A nanobody on the helical surface of a DUF1311 protein

The surface this nanobody covers is largely helical, with charged and polar side chains surrounding small alanines and a loop lysine at one edge. It belongs to a DUF1311 domain-containing protein from Burkholderiales. All structures and effects on binding described here are computed judgments of a modelled interface, and none is measured.

Target sequence: MRISITLALLGLMASSAQALPSDIKVLAQFDLGYAKCETRFAHMRGKRDEAYLALWKVKPDAKKRAELASVRKGAKYQQERQLAQKAMGNDTSPEMEEKLNRQCQATWAETQANRPQLKR

Starting nanobody: EVQLVESGGGLVQAGGSLRLSCAASGFTQSISNFYWYRQAPGKQRVVVASIADTGSTYYSNSVKGRFTISRDNAKNTVYLQMNSLKPEDTAVYYCARFYYEEILTNEHWGQGTQVTVSS

Structure prediction before any mutation:
Amino acid sequence: MRISITLALLGLMASSAQALPSDIKVLAQFDLGYAKCETRFAHMRGKRDEAYLALWKVKPDAKKRAELASVRKGAKYQQERQLAQKAMGNDTSPEMEEKLNRQCQATWAETQANRPQLKR
Amino acid sequence: EVQLVESGGGLVQAGGSLRLSCAASGFTQSISNFYWYRQAPGKQRVVVASIADTGSTYYSNSVKGRFTISRDNAKNTVYLQMNSLKPEDTAVYYCARFYYEEILTNEHWGQGTQVTVSS
């Protein structure tokens, strides 16, 4: 959970080009959760890559979208997606729906907060 | 352990102002996004504002132009300045922080602070 840490932070700070976040598990989990938001909030449809990249403060562009698409074709991604689906299960309780609603709202807020940085 | 403590709520006349505070503690990293949600009686919690570690902000349409979120990183505190208050702003206001490493992950909430706007 906690990483010791100075080298990881230095590596992150050295990347001025805003390297694509490479954790395939995180991408698979994000994709599954975002798909649930797309069925519930029309304004979120088609914004998956923008929303994912905003989480990492990365500008969306054609190169970044192509990199994400390439990762999603890999066997490792498919494995992580199956594991994430199993862990999420099929909970349709009112409590889970409320949690999903709140988290979709937060995801959208993050996406919107990242966009003004790109004016120029 | 992460703790969030809201304060600053109260009773105010329509058109008035209030400033909410959210003191955060227990973080091992300084990088985090904070949210203000509100919950009116009988309704779900809805986001009203957020602020990223970069200073970037979001406001819902219902509060845009009237509310201002800000943060003081030295005090690990987030503020919500609420101007031109309306009776429709009556709600319990919650400070929140989420982790996105797991999309349906743990949520960190304060206990909430009541805001009541009388007409």

Residues are numbered sequentially along each chain, without an antibody numbering scheme. At the start, binder Asn33 and Tyr35, in the first complementarity-determining region (CDR1), hydrogen-bond to target Glu110. Framework residues Tyr37, Arg45, Val47 and Trp109 gather around target Arg102 and Gln105. CDR2 reaches target Lys57, while Glu107 in CDR3 forms a salt bridge with target Arg102. Each mutant is built on and compared with the working design, the best variant up to that point.

1. With p.Asp53Asn in CDR2, the modelled interface deteriorates. Aspartate forms a salt bridge with target Lys57, whereas asparagine only grazes it, and the pose shifts. The side chains are similar in size, so the lost charge is the likely cause in this setting, where no other binder acid pairs with the lysine.

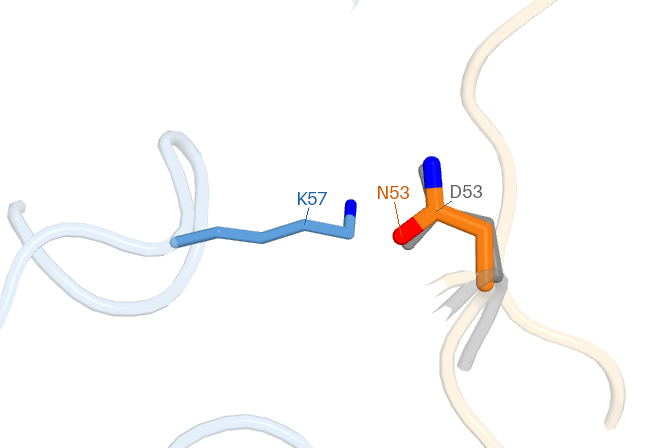
The p.Asp53Asn substitution beside target Lys57, with the old side chain in gray, the new one in orange and the target in blue. Each close-up shows one of several predicted models, with close polar atoms joined by dashes; the description keeps to bonds found in a majority of the models.

2. The mutant combining p.Thr28Tyr and p.Tyr35Val in CDR1 with p.Ile103Gln in CDR3 is predicted to bind far more weakly. It cannot be placed reliably on the target. Of the replaced residues, only Tyr35 has steady contacts, lying against target Ala106 and hydrogen-bonding to Glu110. Valine lacks both its reach and its hydroxyl, making that substitution the leading suspect.

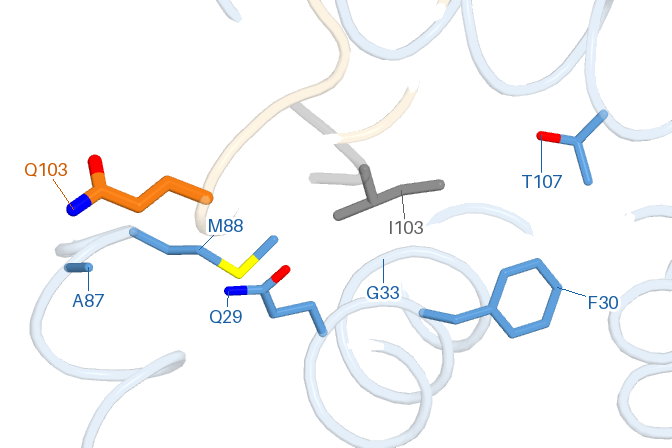
The p.Ile103Gln substitution, laid onto the earlier design's pose, near target Gln29, Phe30, Ala87 and Met88.

3. The CDR2 substitution p.Thr54Gly leaves predicted binding about the same. Threonine rests against target Lys57; glycine makes no lasting contact, and the binder shifts. The threonine's contact appears to contribute little. The working design is kept, as it is whenever a mutant merely matches it.

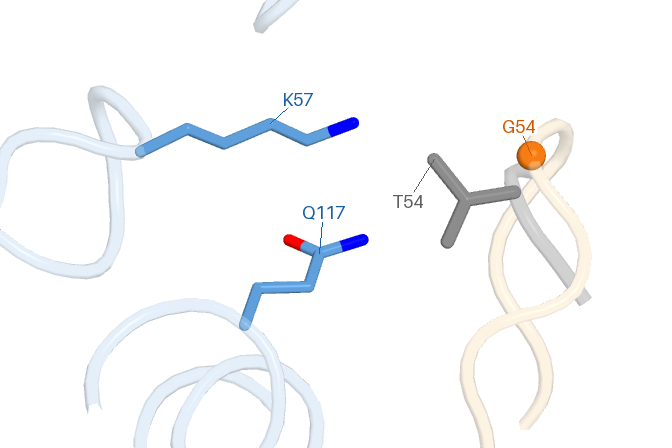
The p.Thr54Gly substitution with target Lys57 and Gln117.

4. When p.Thr54Asp and p.Tyr58Lys in CDR2 accompany p.Tyr100Gly in CDR3, the modelled interface deteriorates sharply. No dependable pose emerges. Lysine replaces a ring that covers target Ala109 and Gln112, and glycine may loosen CDR3, although binder Tyr100 has no steady contact here. This mutant alone cannot apportion the loss.

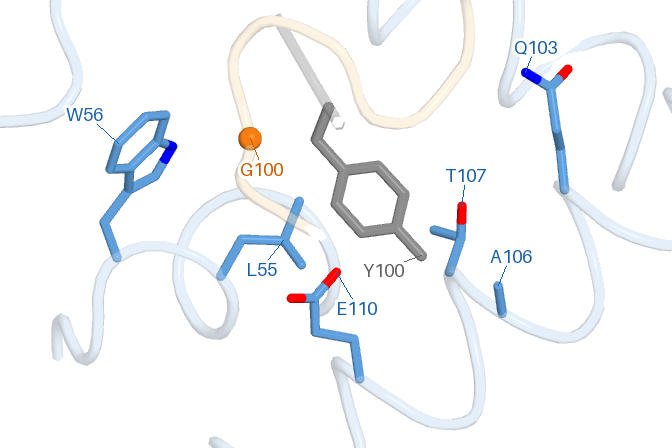
The p.Tyr100Gly substitution near target Leu55, Trp56, Gln103 and Glu110.

5. With p.Thr54Asp alone, the nanobody is predicted to bind more tightly. Aspartate keeps the contact with target Lys57 and adds a salt bridge. In the shifted pose, binder Ser56 meets target Arg115, binder Thr57 forms a backbone-to-backbone hydrogen bond with target Asn114, and binder Tyr58 reaches target Ala113. Since threonine and glycine fare alike here, the negative charge probably supplies the gain. Asp54 enters the working design.

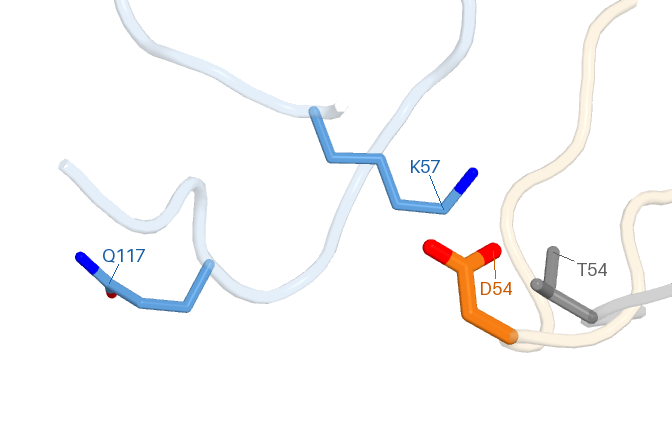
The p.Thr54Asp substitution with target Lys57 and Gln117.

6. Together, the CDR3 substitutions p.Phe98Asp, p.Tyr99His and p.Glu107Thr make the modelled interface much worse. The pose becomes uncertain, so only the old contacts offer clues. Binder Phe98 covers target Gln103 and Ala106, where a buried charge would probably be costly. Binder Glu107 lies along target Lys99, pairs with Arg102 and hydrogen-bonds to Gln103, a role that a short, neutral threonine is unlikely to fill.

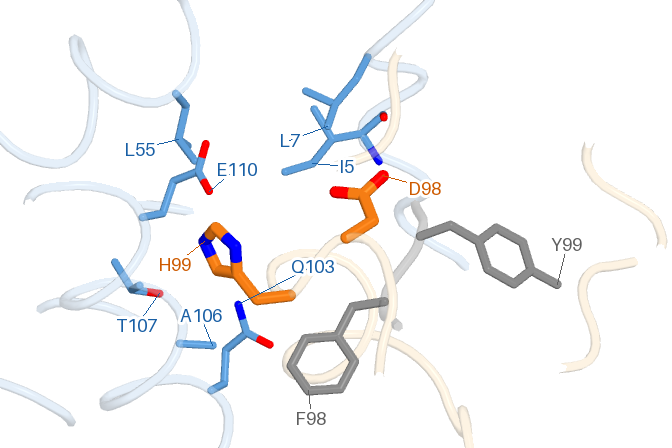
The p.Phe98Asp and p.Tyr99His substitutions near target Gln103, Ala106, Thr107 and Glu110.

7. A mutant carrying p.Tyr99Glu, p.Thr105Phe and p.Glu107Phe is predicted to bind much more weakly. Its placement is unresolved. Phenylalanine's side chain offers neither a hydrogen bond, such as binder Thr105 makes to the backbone of target Leu9, nor a charge for target Arg102. Exchanging polar groups for bulky rings plausibly accounts for the loss.

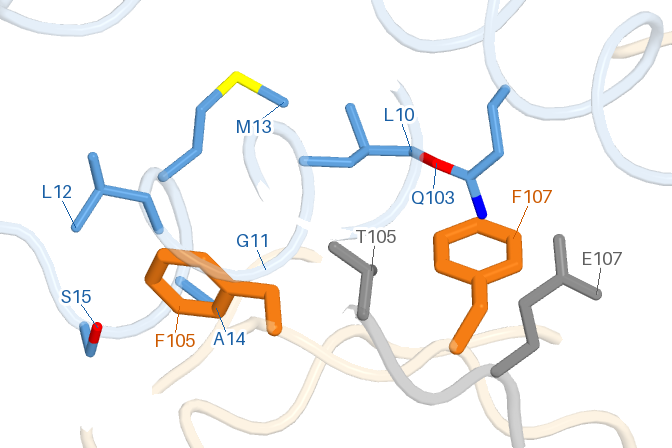
The p.Thr105Phe and p.Glu107Phe substitutions, laid onto the earlier design's pose, near target Leu10, Leu12, Met13 and Gln103.

8. On introducing p.Asn33Thr, p.Phe98Ser and p.Glu107Asp, the modelled interface deteriorates greatly. No trustworthy arrangement remains. Binder Asn33's hydrogen bond to target Glu110 is put at risk, and the ring over target Ala106 is gone. Aspartate retains glutamate's charge but may be too short for target Arg102, a possibility this combination cannot settle.

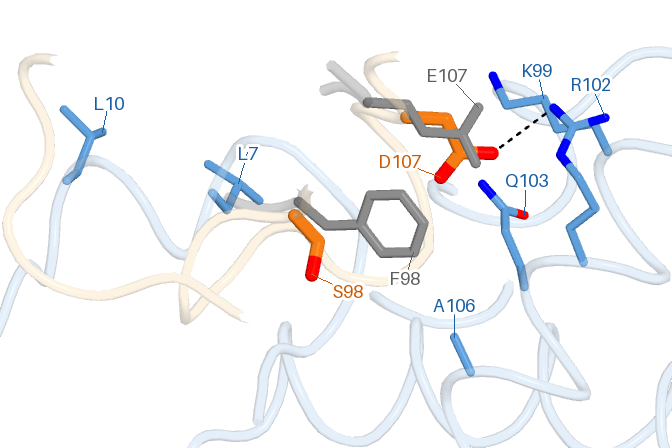
The p.Phe98Ser and p.Glu107Asp substitutions with target Lys99, Arg102, Gln103 and Ala106.

9. Combining p.Ser50Gln, p.Tyr58Asp and p.Ile103Phe gives far weaker predicted binding. The pose is again unreliable. Glutamine may crowd target Ala109 and Glu110, which serine just brushes, and phenylalanine may not fit where isoleucine meets target Ala87. Binder Tyr58 also loses its ring over target Ala109, Gln112 and Ala113. Mutants with either charge at that position fare poorly, though neither isolates the effect.

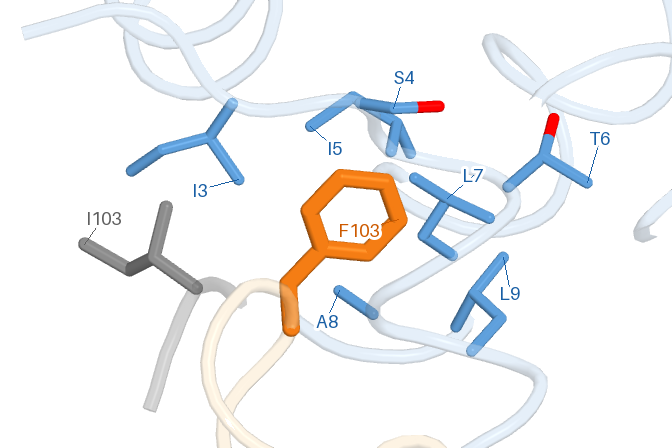
The p.Ile103Phe substitution, laid onto the earlier design's pose, beside target Ile3 through Leu9.

10. After p.Tyr100Met in CDR3, the modelled interface is essentially unchanged. Methionine leans on target Ala8 as tyrosine does, suggesting that this contact needs no aromatic ring. The working design retains Tyr100.

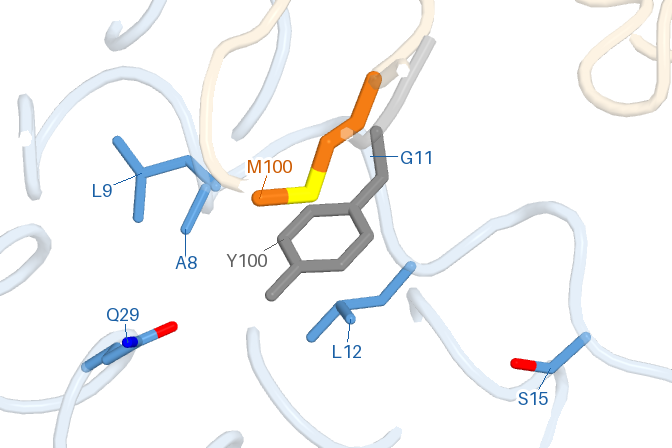
The p.Tyr100Met substitution near target Ala8, Leu9, Leu12 and Gln29.

11. With p.Glu102Gly, p.Leu104Phe and p.Thr105His in CDR3, the modelled interface improves. Where leucine has no steady partner, Phe104 nestles among target Met88, Met96, Lys99, Leu100 and Gln103, whose nonpolar portions suit a broad ring. Binder His105 exchanges threonine's contacts with target Ala8 and Leu9 for packing and a backbone hydrogen bond with target Gln103. Binder Gly102 only skims target Gln29. The pose shifts, and binder Asp54 loses its salt bridge to target Lys57, while binder Tyr100 and Glu107 leave target Ala8 and Lys99, respectively. The new packing seems to outweigh these losses, and all three substitutions are carried forward.

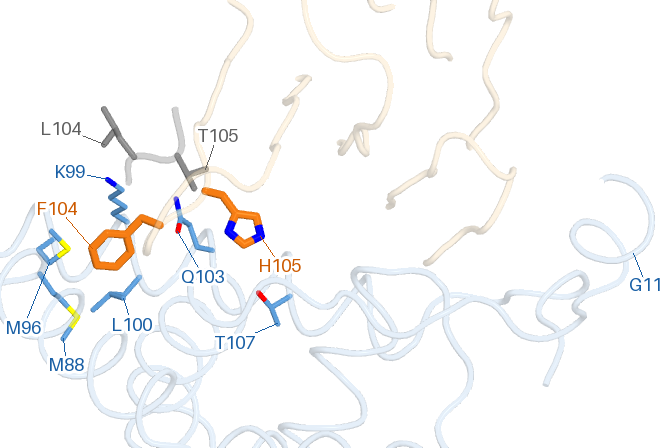
The p.Thr105His and p.Leu104Phe substitutions with target Met88, Met96, Lys99, Leu100 and Gln103.

12. The p.Tyr99Gln mutant is predicted to bind about as tightly as the working design. Neither side chain has a persistent target contact, which fits the indifference. The substitution is not adopted here.

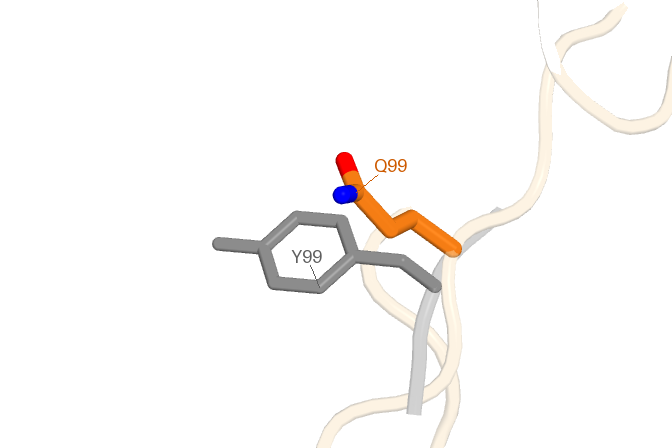
The p.Tyr99Gln substitution, with no target residue close enough to be drawn.

13. The set p.Ala52Tyr, p.Ser56Asn, p.Phe104Leu and p.Glu107Ile causes the modelled interface to deteriorate severely. No pose is convincing. Isoleucine cannot form a salt bridge with target Arg102, and leucine offers less surface to target Met88, Met96 and Leu100. The larger CDR2 side chains may also disturb the contacts with target Lys57 and Arg115.

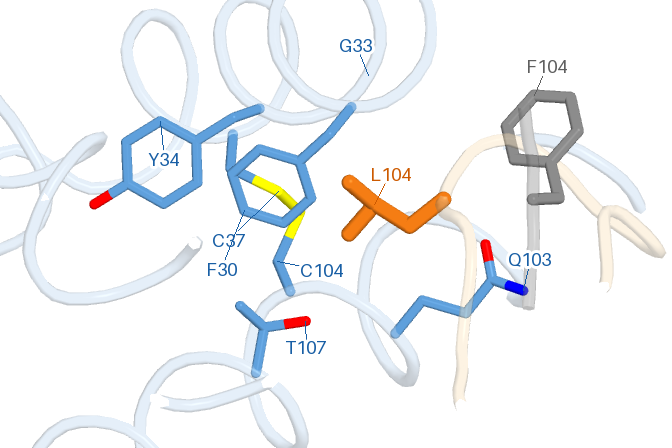
The p.Phe104Leu substitution near target Phe30, Gly33, Tyr34 and Gln103.

14. Predicted binding holds steady with p.Gly102Ser. Serine, like glycine, makes only glancing contact with target Gln29, so glycine's special flexibility seems unnecessary. Gly102 stays in the working design.

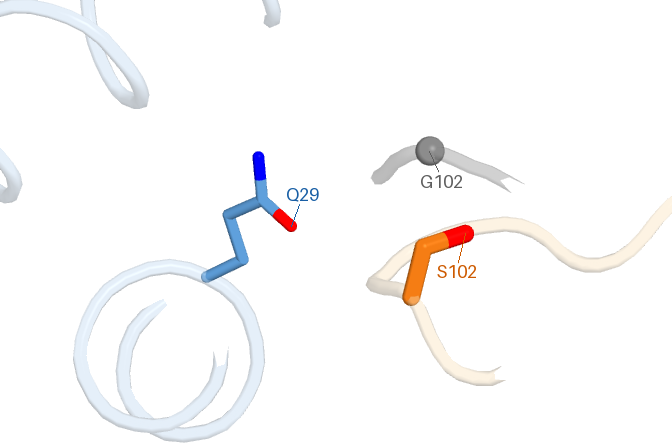
The p.Gly102Ser substitution beside target Gln29, with the old binder laid onto the new pose.

15. With p.His105Leu, the nanobody is predicted to bind more weakly. Leucine still touches target Gln103, but the backbone hydrogen bond disappears and the pose shifts. Binder Phe98 leaves target Gln103, and binder Ile103 leaves target Ala84 and Met88. Binder Asp54 regains its salt bridge to target Lys57 and binder Glu107 its contact with target Lys99, without making up the difference. Histidine may help hold CDR3 in position.

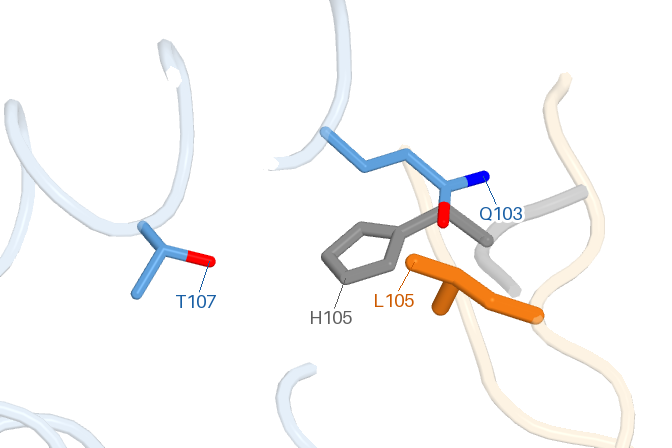
The p.His105Leu substitution with target Gln103 and Thr107.

16. When p.Gln29Phe, p.Asp53Asn, p.Gly55Thr and p.Tyr99Gln are made together, the modelled interface improves. Binder Asn53 hydrogen-bonds to target Lys57 while neighboring Asp54 takes over the salt bridge, and binder Ile103 gains contact with target Leu32. The acid at position 54, absent in mutant 1, may explain why Asn53 is now tolerated. The other substituted residues make no steady target contact, so the source of the gain remains uncertain. All four join the working design.

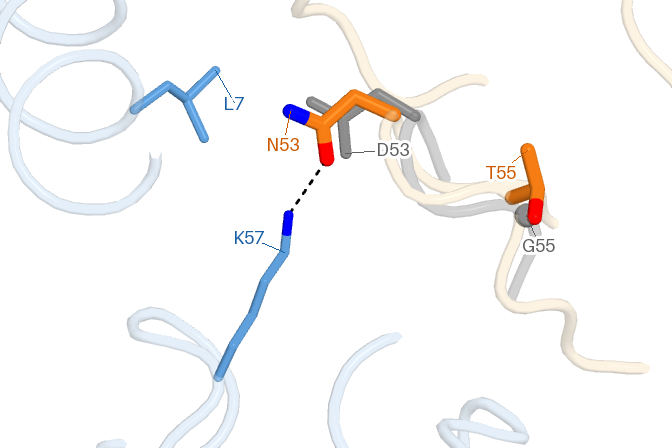
The p.Asp53Asn and p.Gly55Thr substitutions with target Leu7 and Lys57.

17. The mutant bearing p.Asp54Asn, p.Gly102Tyr, p.Ile103Tyr and p.Glu107Gln is predicted to bind far more weakly. Binder Asn54 still touches target Lys57 but lacks aspartate's salt bridges to it and to Arg115. Binder Gln107 hydrogen-bonds to target Arg102 and the Lys99 backbone without supplying a countercharge, and binder Arg45 now sits close to that arginine. Binder Tyr103 meets target Gly33 and Gln103 instead of Gln29, Leu32, Ala84 and Met88, while binder Tyr102 stays peripheral. The shifted pose adds contacts with target Ala106 and Glu110 but loses others with Val26, Asn114 and Arg115. Lost charge pairing and displaced packing probably both contribute.

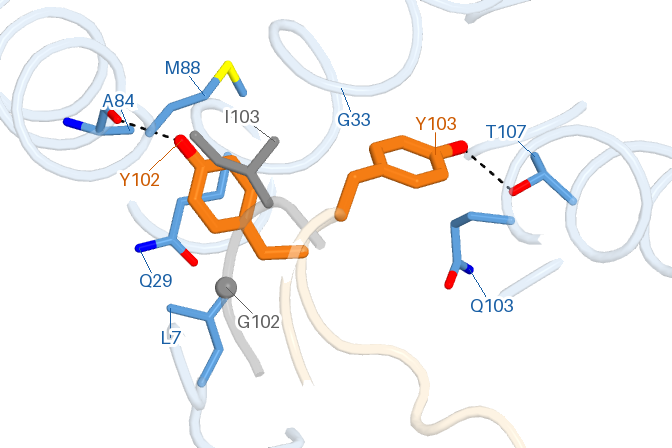
The p.Ile103Tyr and p.Gly102Tyr substitutions near target Gln29, Gly33, Ala84, Met88 and Gln103.

18. The substitution p.Phe104Trp makes no appreciable difference to predicted binding. Tryptophan keeps target Met96, Lys99 and Leu100, gives up Met88, and reaches Gly33, Lys36 and Gln103. The site appears to accept either ring without rewarding extra size, and the binder keeps Phe104.

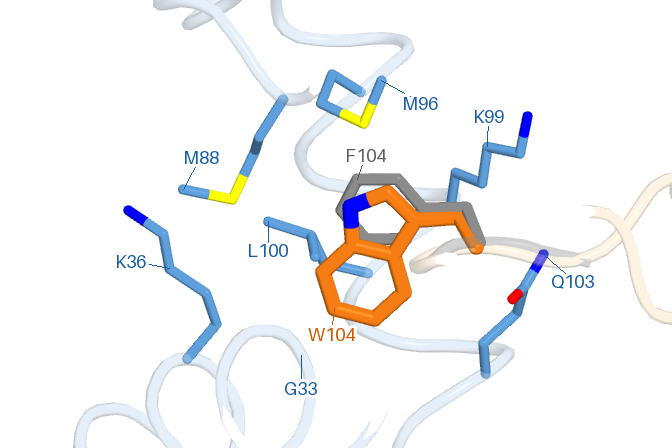
The p.Phe104Trp substitution among target Gly33, Lys36, Met88, Met96 and Leu100.

19. With p.Glu107Asn, the modelled interface deteriorates drastically. The nanobody no longer has a well-defined position. Glutamate pairs with target Arg102 and hydrogen-bonds to target Gln103, whereas asparagine is shorter and uncharged. This isolated substitution suggests that charge, reach or both are needed, and that losing binder Glu107 contributes to the poor showing of mutants 6, 7, 8, 13 and 17.

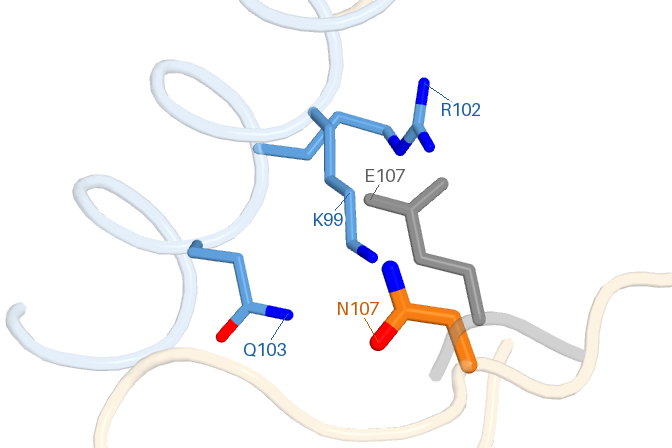
The p.Glu107Asn substitution with target Lys99, Arg102 and Gln103.

The best design of the series is mutant 16, which has a confidently modelled interface and is predicted to bind far more tightly than the start. It carries p.Gln29Phe, p.Asp53Asn, p.Thr54Asp, p.Gly55Thr, p.Tyr99Gln, p.Glu102Gly, p.Leu104Phe and p.Thr105His.

Final nanobody: EVQLVESGGGLVQAGGSLRLSCAASGFTFSISNFYWYRQAPGKQRVVVASIANDTSTYYSNSVKGRFTISRDNAKNTVYLQMNSLKPEDTAVYYCARFQYEGIFHNEHWGQGTQVTVSS

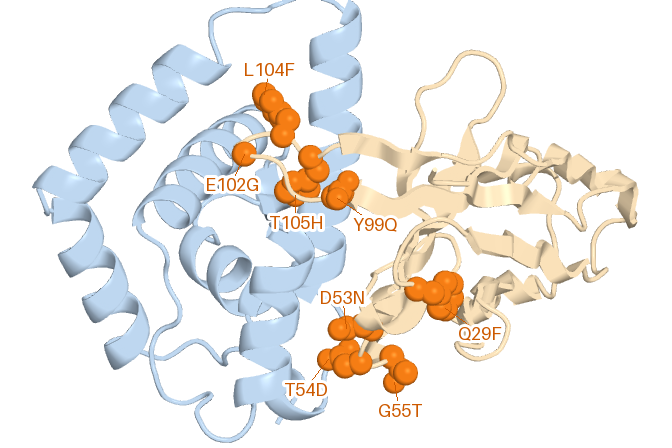
The whole final complex, with the target in pale blue, the binder in pale orange and side chains that differ from the start as orange spheres.

The predictions favor a binder that meets this target's basic residues with well-placed acids: Glu107 against target Arg102, and Asp54 against target Lys57 and Arg115. They also favor a CDR3 that covers the nonpolar surface around target Leu32, Met88, Met96 and Leu100, with isoleucine at binder position 103, an aromatic ring at 104 and histidine at 105. Along the target helix from Arg102 to Gln112, the favored designs retain binder Asn33, Tyr35, Tyr58 and Phe98 and the framework contacts, though none of these is varied alone. Binder positions 99, 100 and 102 tolerate the single substitutions tried. The predictions argue against replacing binder Glu107, putting leucine at 105 or leaving target Lys57 without an acidic partner and, less certainly, against exchanging the rings that cover the helix for small or charged side chains.